Client: What is the starting design, and how does it sit on its target?

Consultant: It is a 63-residue minibinder with two helices, set against a TetR-like C-terminal domain-containing protein from Treponema socranskii.

Target sequence: MKKLTKEAISRSFETMLDKMPFDKITVSALVKECGINHNTFYYYYQDIYQLLNEWITQKLGKYAQNDTADDLEEGIKALLHSCQLHKKTIYHIFDSLSRDHLERYLFSCADDILYRFICHQANGKEITEDQLQNIASFCRYALTGFFLRFLWDGMQADVEQSINALSPMFRGFIAQSIKQFACPDLESPAAN

Starting binder: RREFLEDYLARLEEQKAAVQAMARRMHERRGPGAGQPDYDEAVRLLDEQASYVRDLLEDLIAQ

On the first helix, binder Phe4 and Tyr8 rest on a target patch that includes Leu102, Phe107, Tyr141 and Leu148. The second helix runs past target Phe173, Phe138 and Ala142 toward Trp152. All structures and outcomes here are computed, not measured. Each trial makes one or more swaps in the template, meaning the best design so far, and is compared with it.

Client: What does Asp7Glu do?

Consultant: It gives a predicted loss. Binder Asp7 sits on the first helix near target Glu103, and glutamate keeps that like charge. The variant has no reliable pose, so the cause is uncertain.

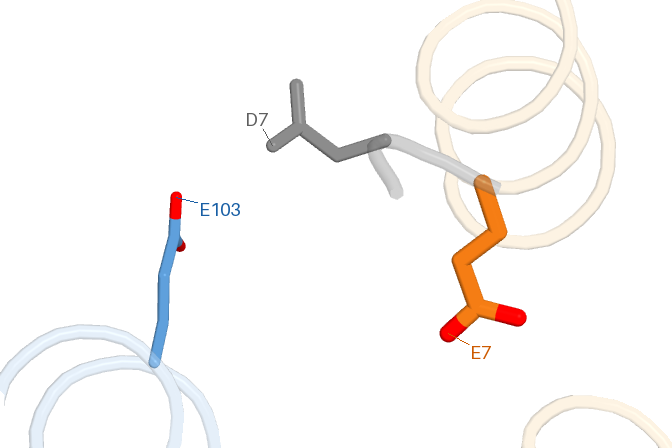
Asp7Glu overlaid on the template's pose near target Glu103, with the old side chain gray, the new one orange and the target's residues blue. Here and below, any dashes link polar atoms that lie close in one sampled model; a bond that most other predictions lack is treated as absent in the text.

Client: And Tyr8His + Gln49Leu?

Consultant: Predicted affinity increases, and this becomes the template. Binder Tyr8 touched several target residues and hydrogen-bonded to the backbone of Tyr141 and Gly145; histidine retains only target Leu148. Binder Leu49 gives up glutamine's hydrogen bond to target Ala142 but still lies against Ala142 and Gly145. Binder Arg11 also loses its salt bridge to target Glu103. Leucine may suit that nonpolar spot, but the contacts hardly explain the gain, and neither swap can claim it alone.

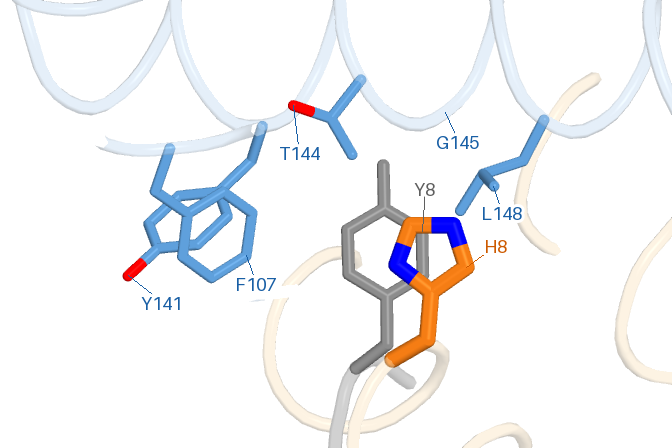
Tyr8His with target Phe107, Tyr141, Thr144, Gly145 and Leu148.

Client: How does Glu41Lys fare?

Consultant: It ranks far lower. Binder Glu41, on the second helix, only grazes target Met169. The charge reversal may matter, but no dependable pose emerges to show how.

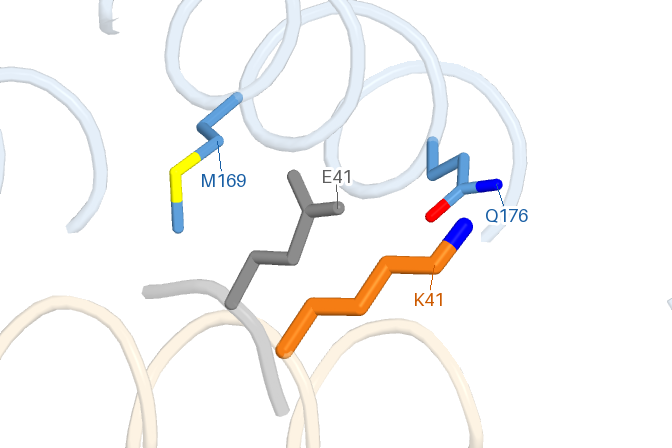
Glu41Lys with target Met169 and Gln176.

Client: What about Arg11Leu + Asp38His?

Consultant: Predicted binding is weaker. Binder Arg11 lay against target Tyr141, and binder Asp38 against target Gly172 and Gln176. Both swaps remove a charge, but the variant's placement is uncertain and their effects can't be separated.

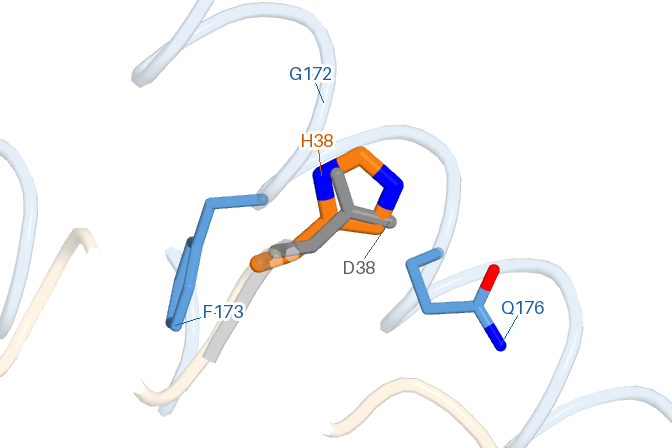
Asp38His with target Gly172, Phe173 and Gln176.

Client: What does Asp7Glu do in the current template?

Consultant: This time it brings a large predicted gain and is carried forward. Where aspartate sat near target Glu103, glutamate forms a salt bridge with target Arg99, perhaps thanks to its extra reach. The pose shifts too: binder His8 gains target Phe107 and a hydrogen bond to Tyr141's backbone, and binder Leu5 meets target Leu148, while some contacts farther along the helix disappear. The same swap lost earlier, so its value apparently depends on the changes at binder positions 8 and 49.

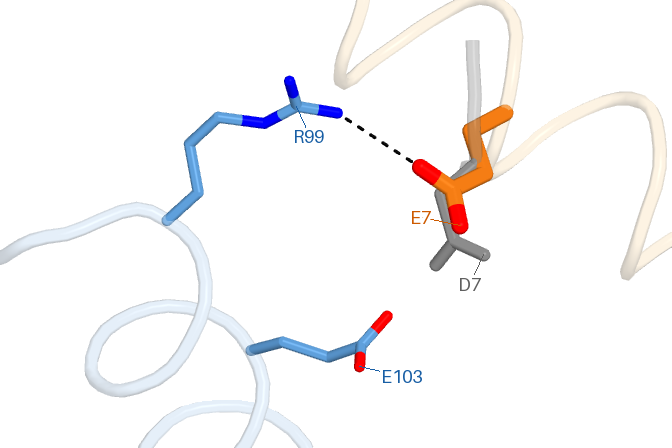
Asp7Glu with target Arg99 and Glu103.

Client: And Glu41Lys in this shifted pose?

Consultant: Again, predicted affinity is much lower. Binder Glu41 now rests on target Gln176, with target Lys179 nearby. A positive charge may be unwelcome there, though the variant can't be placed with confidence.

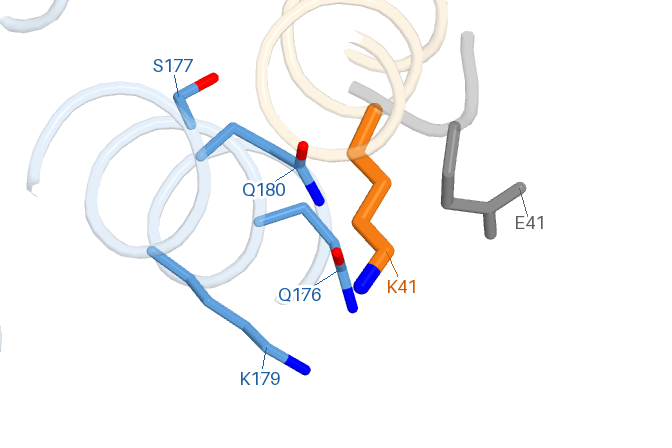
Glu41Lys overlaid on the template's pose, with target Gln176, Ser177, Lys179 and Gln180.

Client: What happens with Arg1Asp?

Consultant: A large predicted loss follows. At the binder's tip, Arg1 forms a salt bridge with target Asp95 and leans on Trp152. Aspartate would presumably turn that attraction into repulsion, although its pose is unresolved.

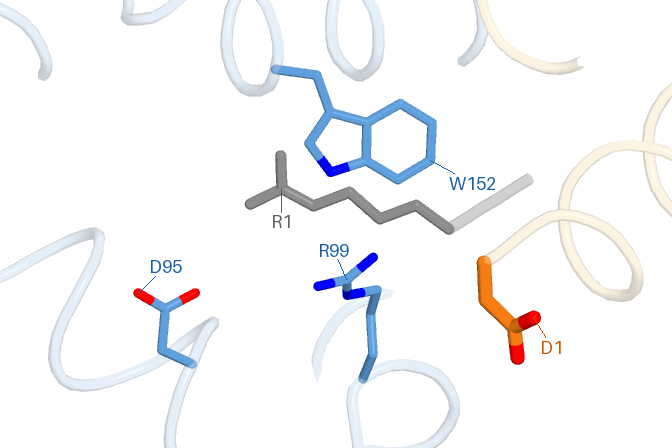
Arg1Asp with target Asp95, Arg99 and Trp152.

Client: How about Leu56Glu?

Consultant: Predicted affinity decreases sharply. Binder Leu56, late in the second helix, nestles against target Phe146 and Arg149. Glutamate might seem a partner for that arginine, but burying a charge beside phenylalanine is probably costly. No trustworthy pose is available to check this.

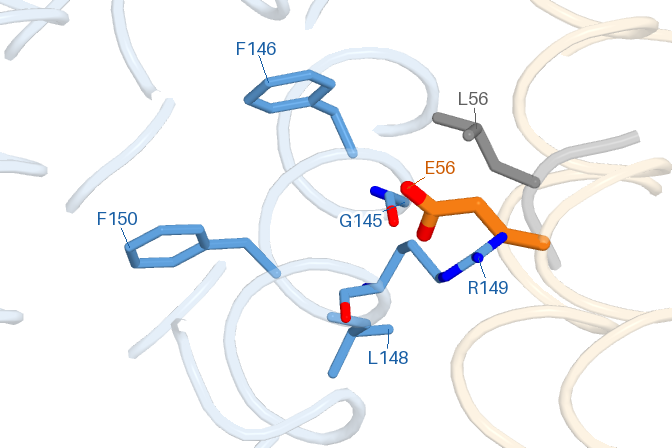
Leu56Glu overlaid on the template's pose, with target Gly145, Phe146, Leu148, Arg149 and Phe150.

Client: And its neighbor, Asp55Thr?

Consultant: That ranks much lower, with no settled pose. Binder Asp55 merely brushes target Arg149, so contacts don't explain it. Threonine removes a charge and is a poor helix former, either of which could contribute.

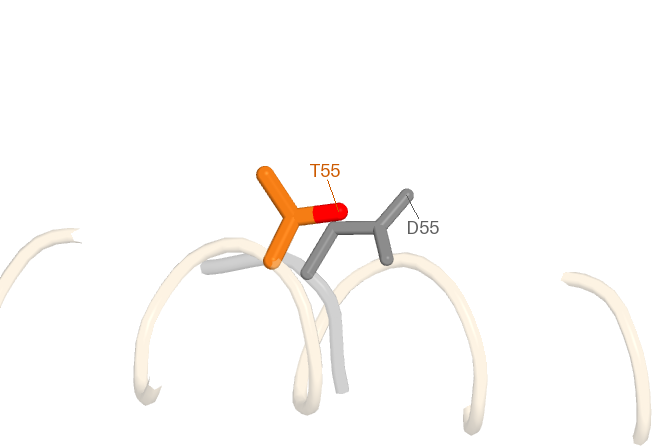
Asp55Thr overlaid on the template's pose, with no target residue close enough to draw.

Client: What comes of Ala34Val + Leu45Ala?

Consultant: Predicted binding is far weaker, and the pose is uncertain. Binder Ala34 is in the loop, with no lasting target contact, whereas binder Leu45 covers target Gly172, Phe173 and Gln176. Shrinking the leucine plausibly leaves a gap, but the loop swap could share the blame.

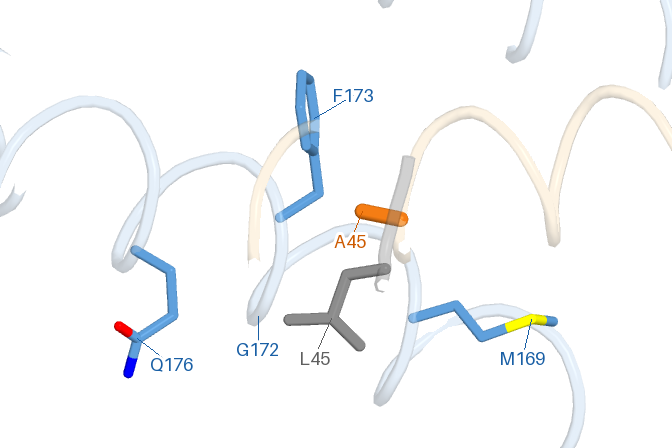
Leu45Ala overlaid on the template's pose, with target Met169, Gly172, Phe173 and Gln176.

Client: What about Glu3Arg?

Consultant: It produces a large predicted loss. Binder Glu3 only skims target Arg99, but the swap would bring two arginines together. Repulsion is a reasonable guess, with no firm pose to support it.

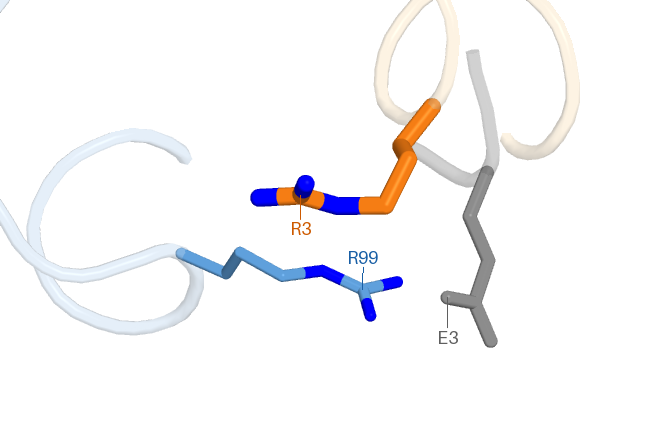
Glu3Arg overlaid on the template's pose near target Arg99.

Client: How does Met22Glu + Leu49Met + Leu57Gln compare?

Consultant: Predicted affinity is essentially unchanged, so the template stays. Binder Glu22 adds a hydrogen bond to target Gln131, and binder Gln57 adds one to target Gly145's backbone. Binder Met49 stays among target Phe138, Met169 and Phe170, trading Ala142 for Phe173. Meanwhile, binder Glu7 loses its salt bridge and binder His8 loses some packing, so the changes may cancel.

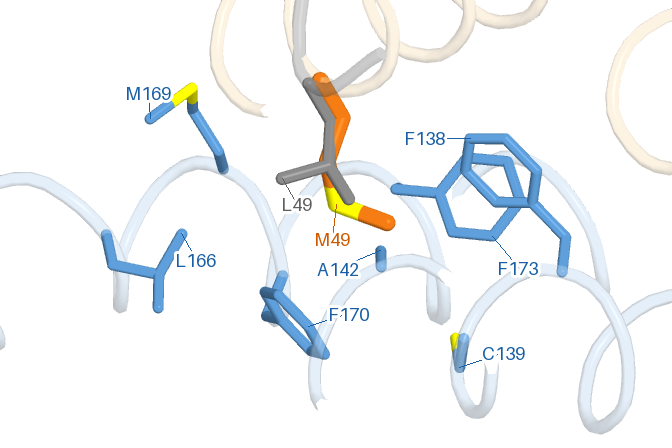
Leu49Met with target Phe138, Cys139, Ala142, Leu166, Met169, Phe170 and Phe173.

Client: And Met22Gln + Ala23Val + Met26Gln?

Consultant: This ranks higher and becomes the template. All three sit late in the first helix, against target Phe181. Binder Gln22 keeps methionine's contacts and adds a hydrogen bond to target Asn134, binder Val23 also reaches target Gln180, and binder Gln26 stays on Phe181. Glutamine may suit this partly polar edge because it can both pack and hydrogen-bond, but the credit belongs to the group.

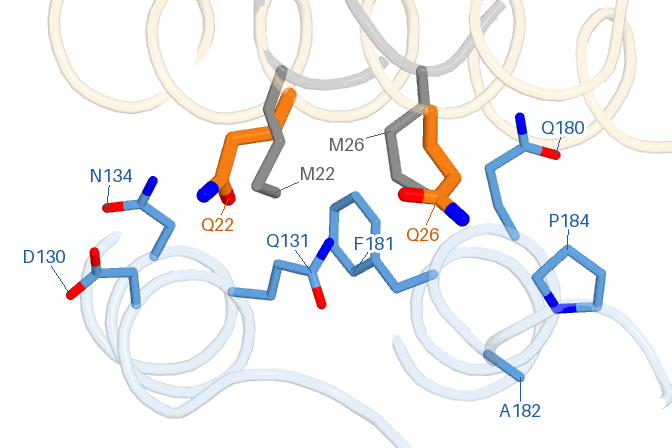
Met22Gln and Met26Gln with target Asp130, Gln131, Asn134, Gln180, Phe181, Ala182 and Pro184.

Client: What does Val19Met + Val53Leu + Leu57Ser give?

Consultant: Predicted affinity is far lower. Binder Met19 adds target Ile135 and Phe181 to valine's contacts. However, binder Leu53 and Ser57 both lose target Gly145, and binder Leu49 leaves target Ala142. The second helix may sit less snugly, though no single swap is isolated.

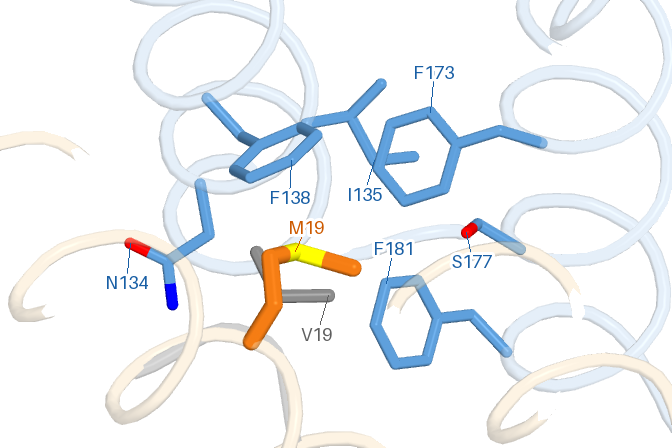
Val19Met with target Asn134, Ile135, Phe138, Phe173, Ser177 and Phe181.

Client: How about Lys16Arg + Glu48Phe + Leu60Ala?

Consultant: Predicted affinity decreases. Each keeps its target partners: Phe138 for binder position 16, Met169 for 48, and Arg149 and Trp152 for 60, which adds a backbone hydrogen bond. Elsewhere, binder Glu3 loses a salt bridge to target Arg99, and binder Phe4 leaves target Trp152. Alanine may cover the tryptophan less well than leucine, but the cause remains open.

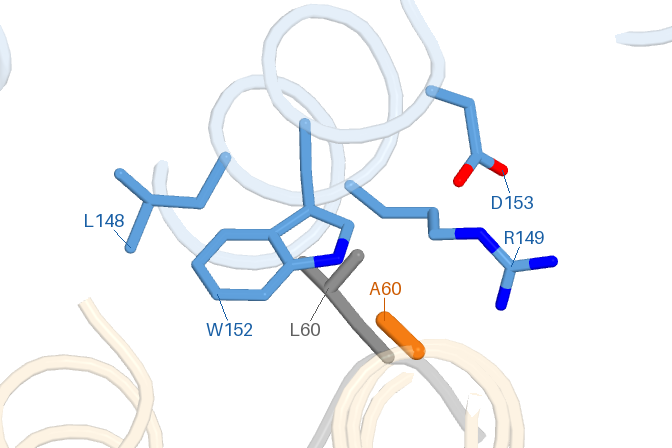
Leu60Ala with target Leu148, Arg149, Trp152 and Asp153.

Client: What does Gln15Glu change?

Consultant: The ranking holds about level, and the template is kept. Midway along the binder's first helix, either residue hydrogen-bonds to target Ser137 and lies against Phe138 and Tyr141. Their similar shape and shared ability to accept a hydrogen bond probably explain the tie.

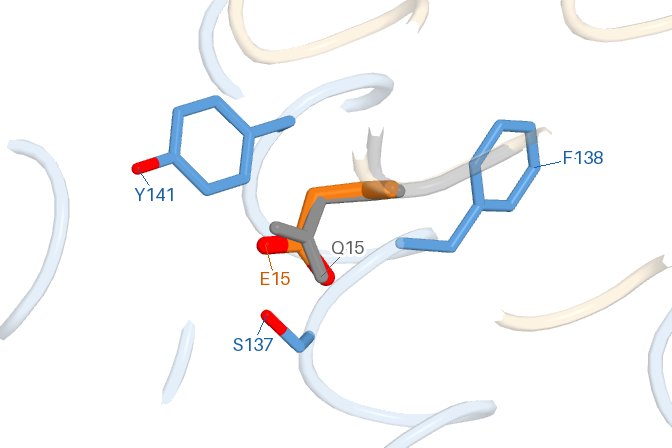
Gln15Glu with target Ser137, Phe138 and Tyr141.

Client: And Leu56Asn?

Consultant: Predicted binding is much weaker. Asparagine still touches target Arg149 but loses leucine's contact with target Phe146 and the backbone hydrogen bond to Arg149. Binder residues 3 to 5 lose contacts too. Together with the glutamate result, this suggests binder position 56 needs a nonpolar side chain.

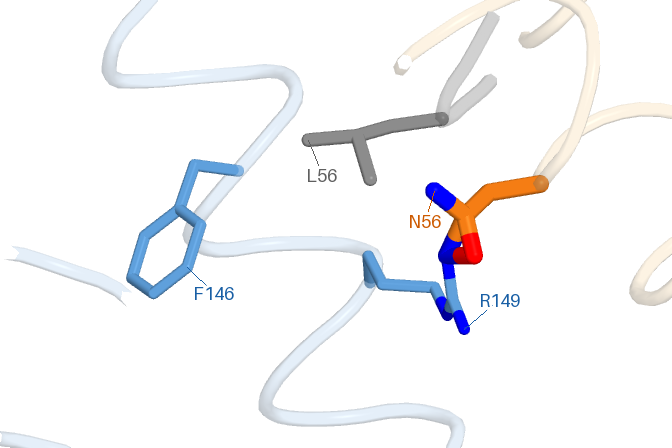
Leu56Asn with target Phe146 and Arg149.

Client: What about Asp38Glu + Glu41Thr + Leu46Tyr?

Consultant: The combination is a large predicted loss. Binder Glu38 lacks aspartate's salt bridge to target Lys179, and binder Thr41 scarcely reaches target Gln176. Binder Tyr46 keeps target Phe173 and gains a hydrogen bond to Ser177, but loses Phe138. That bond apparently can't repay the lost packing and charge pairing, though the swaps can't be judged separately.

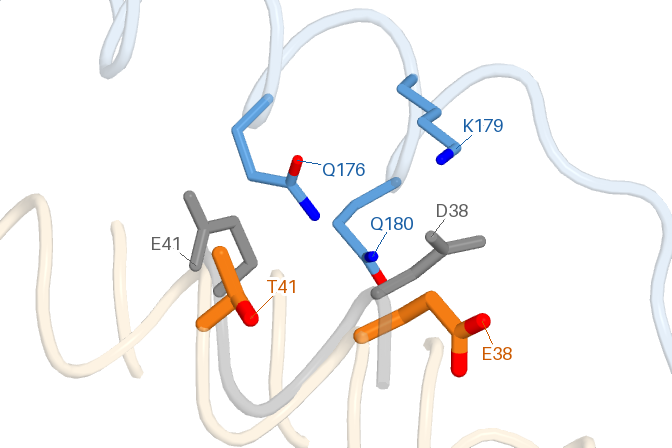
Asp38Glu and Glu41Thr with target Gln176, Lys179 and Gln180.

Client: Which design comes out best overall?

Consultant: The one carrying Asp7Glu + Tyr8His + Met22Gln + Ala23Val + Met26Gln + Gln49Leu. It ranks far higher than the start, and its predicted interface is confident.

Final binder: RREFLEEHLARLEEQKAAVQAQVRRQHERRGPGAGQPDYDEAVRLLDELASYVRDLLEDLIAQ

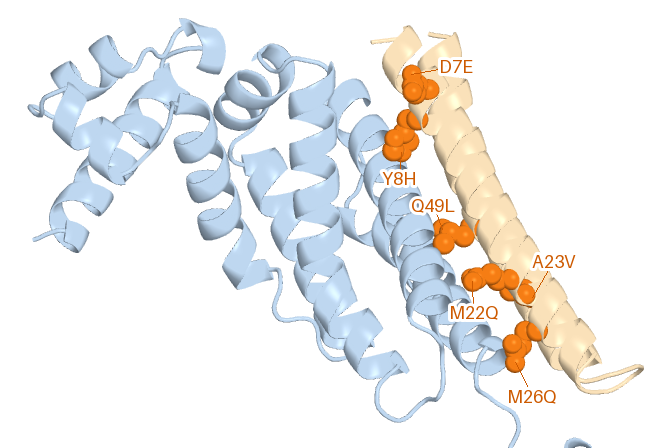
The final complex, with the target pale blue, the binder pale orange and side chains that differ from the start as orange spheres.

Client: So what does this target want from a binder?

Consultant: The predictions favor a nonpolar stripe along the binder's second helix: Leu45, Leu46 and Leu49 against the target surface around Phe138, Met169 and Phe173, compact Val53 over target Ala142 and Gly145, and Leu56 on target Phe146. Evidence is clearest for binder position 56, since the others changed only in groups.

On the first helix, they favor binder Phe4, Leu5 and His8 around target Leu148, glutamine or glutamate at 15 for target Ser137, and the Gln22, Val23 and Gln26 group around target Phe181.

At the edges, they favor complementary charges: binder Arg1 near target Asp95, binder Asp38 near target Lys179, and acidic residues near target Arg99. Binder Glu7 helps only in the right setting, and in the final model it is binder Glu3 that pairs with Arg99.

The changes to avoid, on these predictions, are polar side chains at binder position 56, charge reversals at 1, 3 and 41, threonine at 55, and combinations that trade nonpolar packing for an extra hydrogen bond.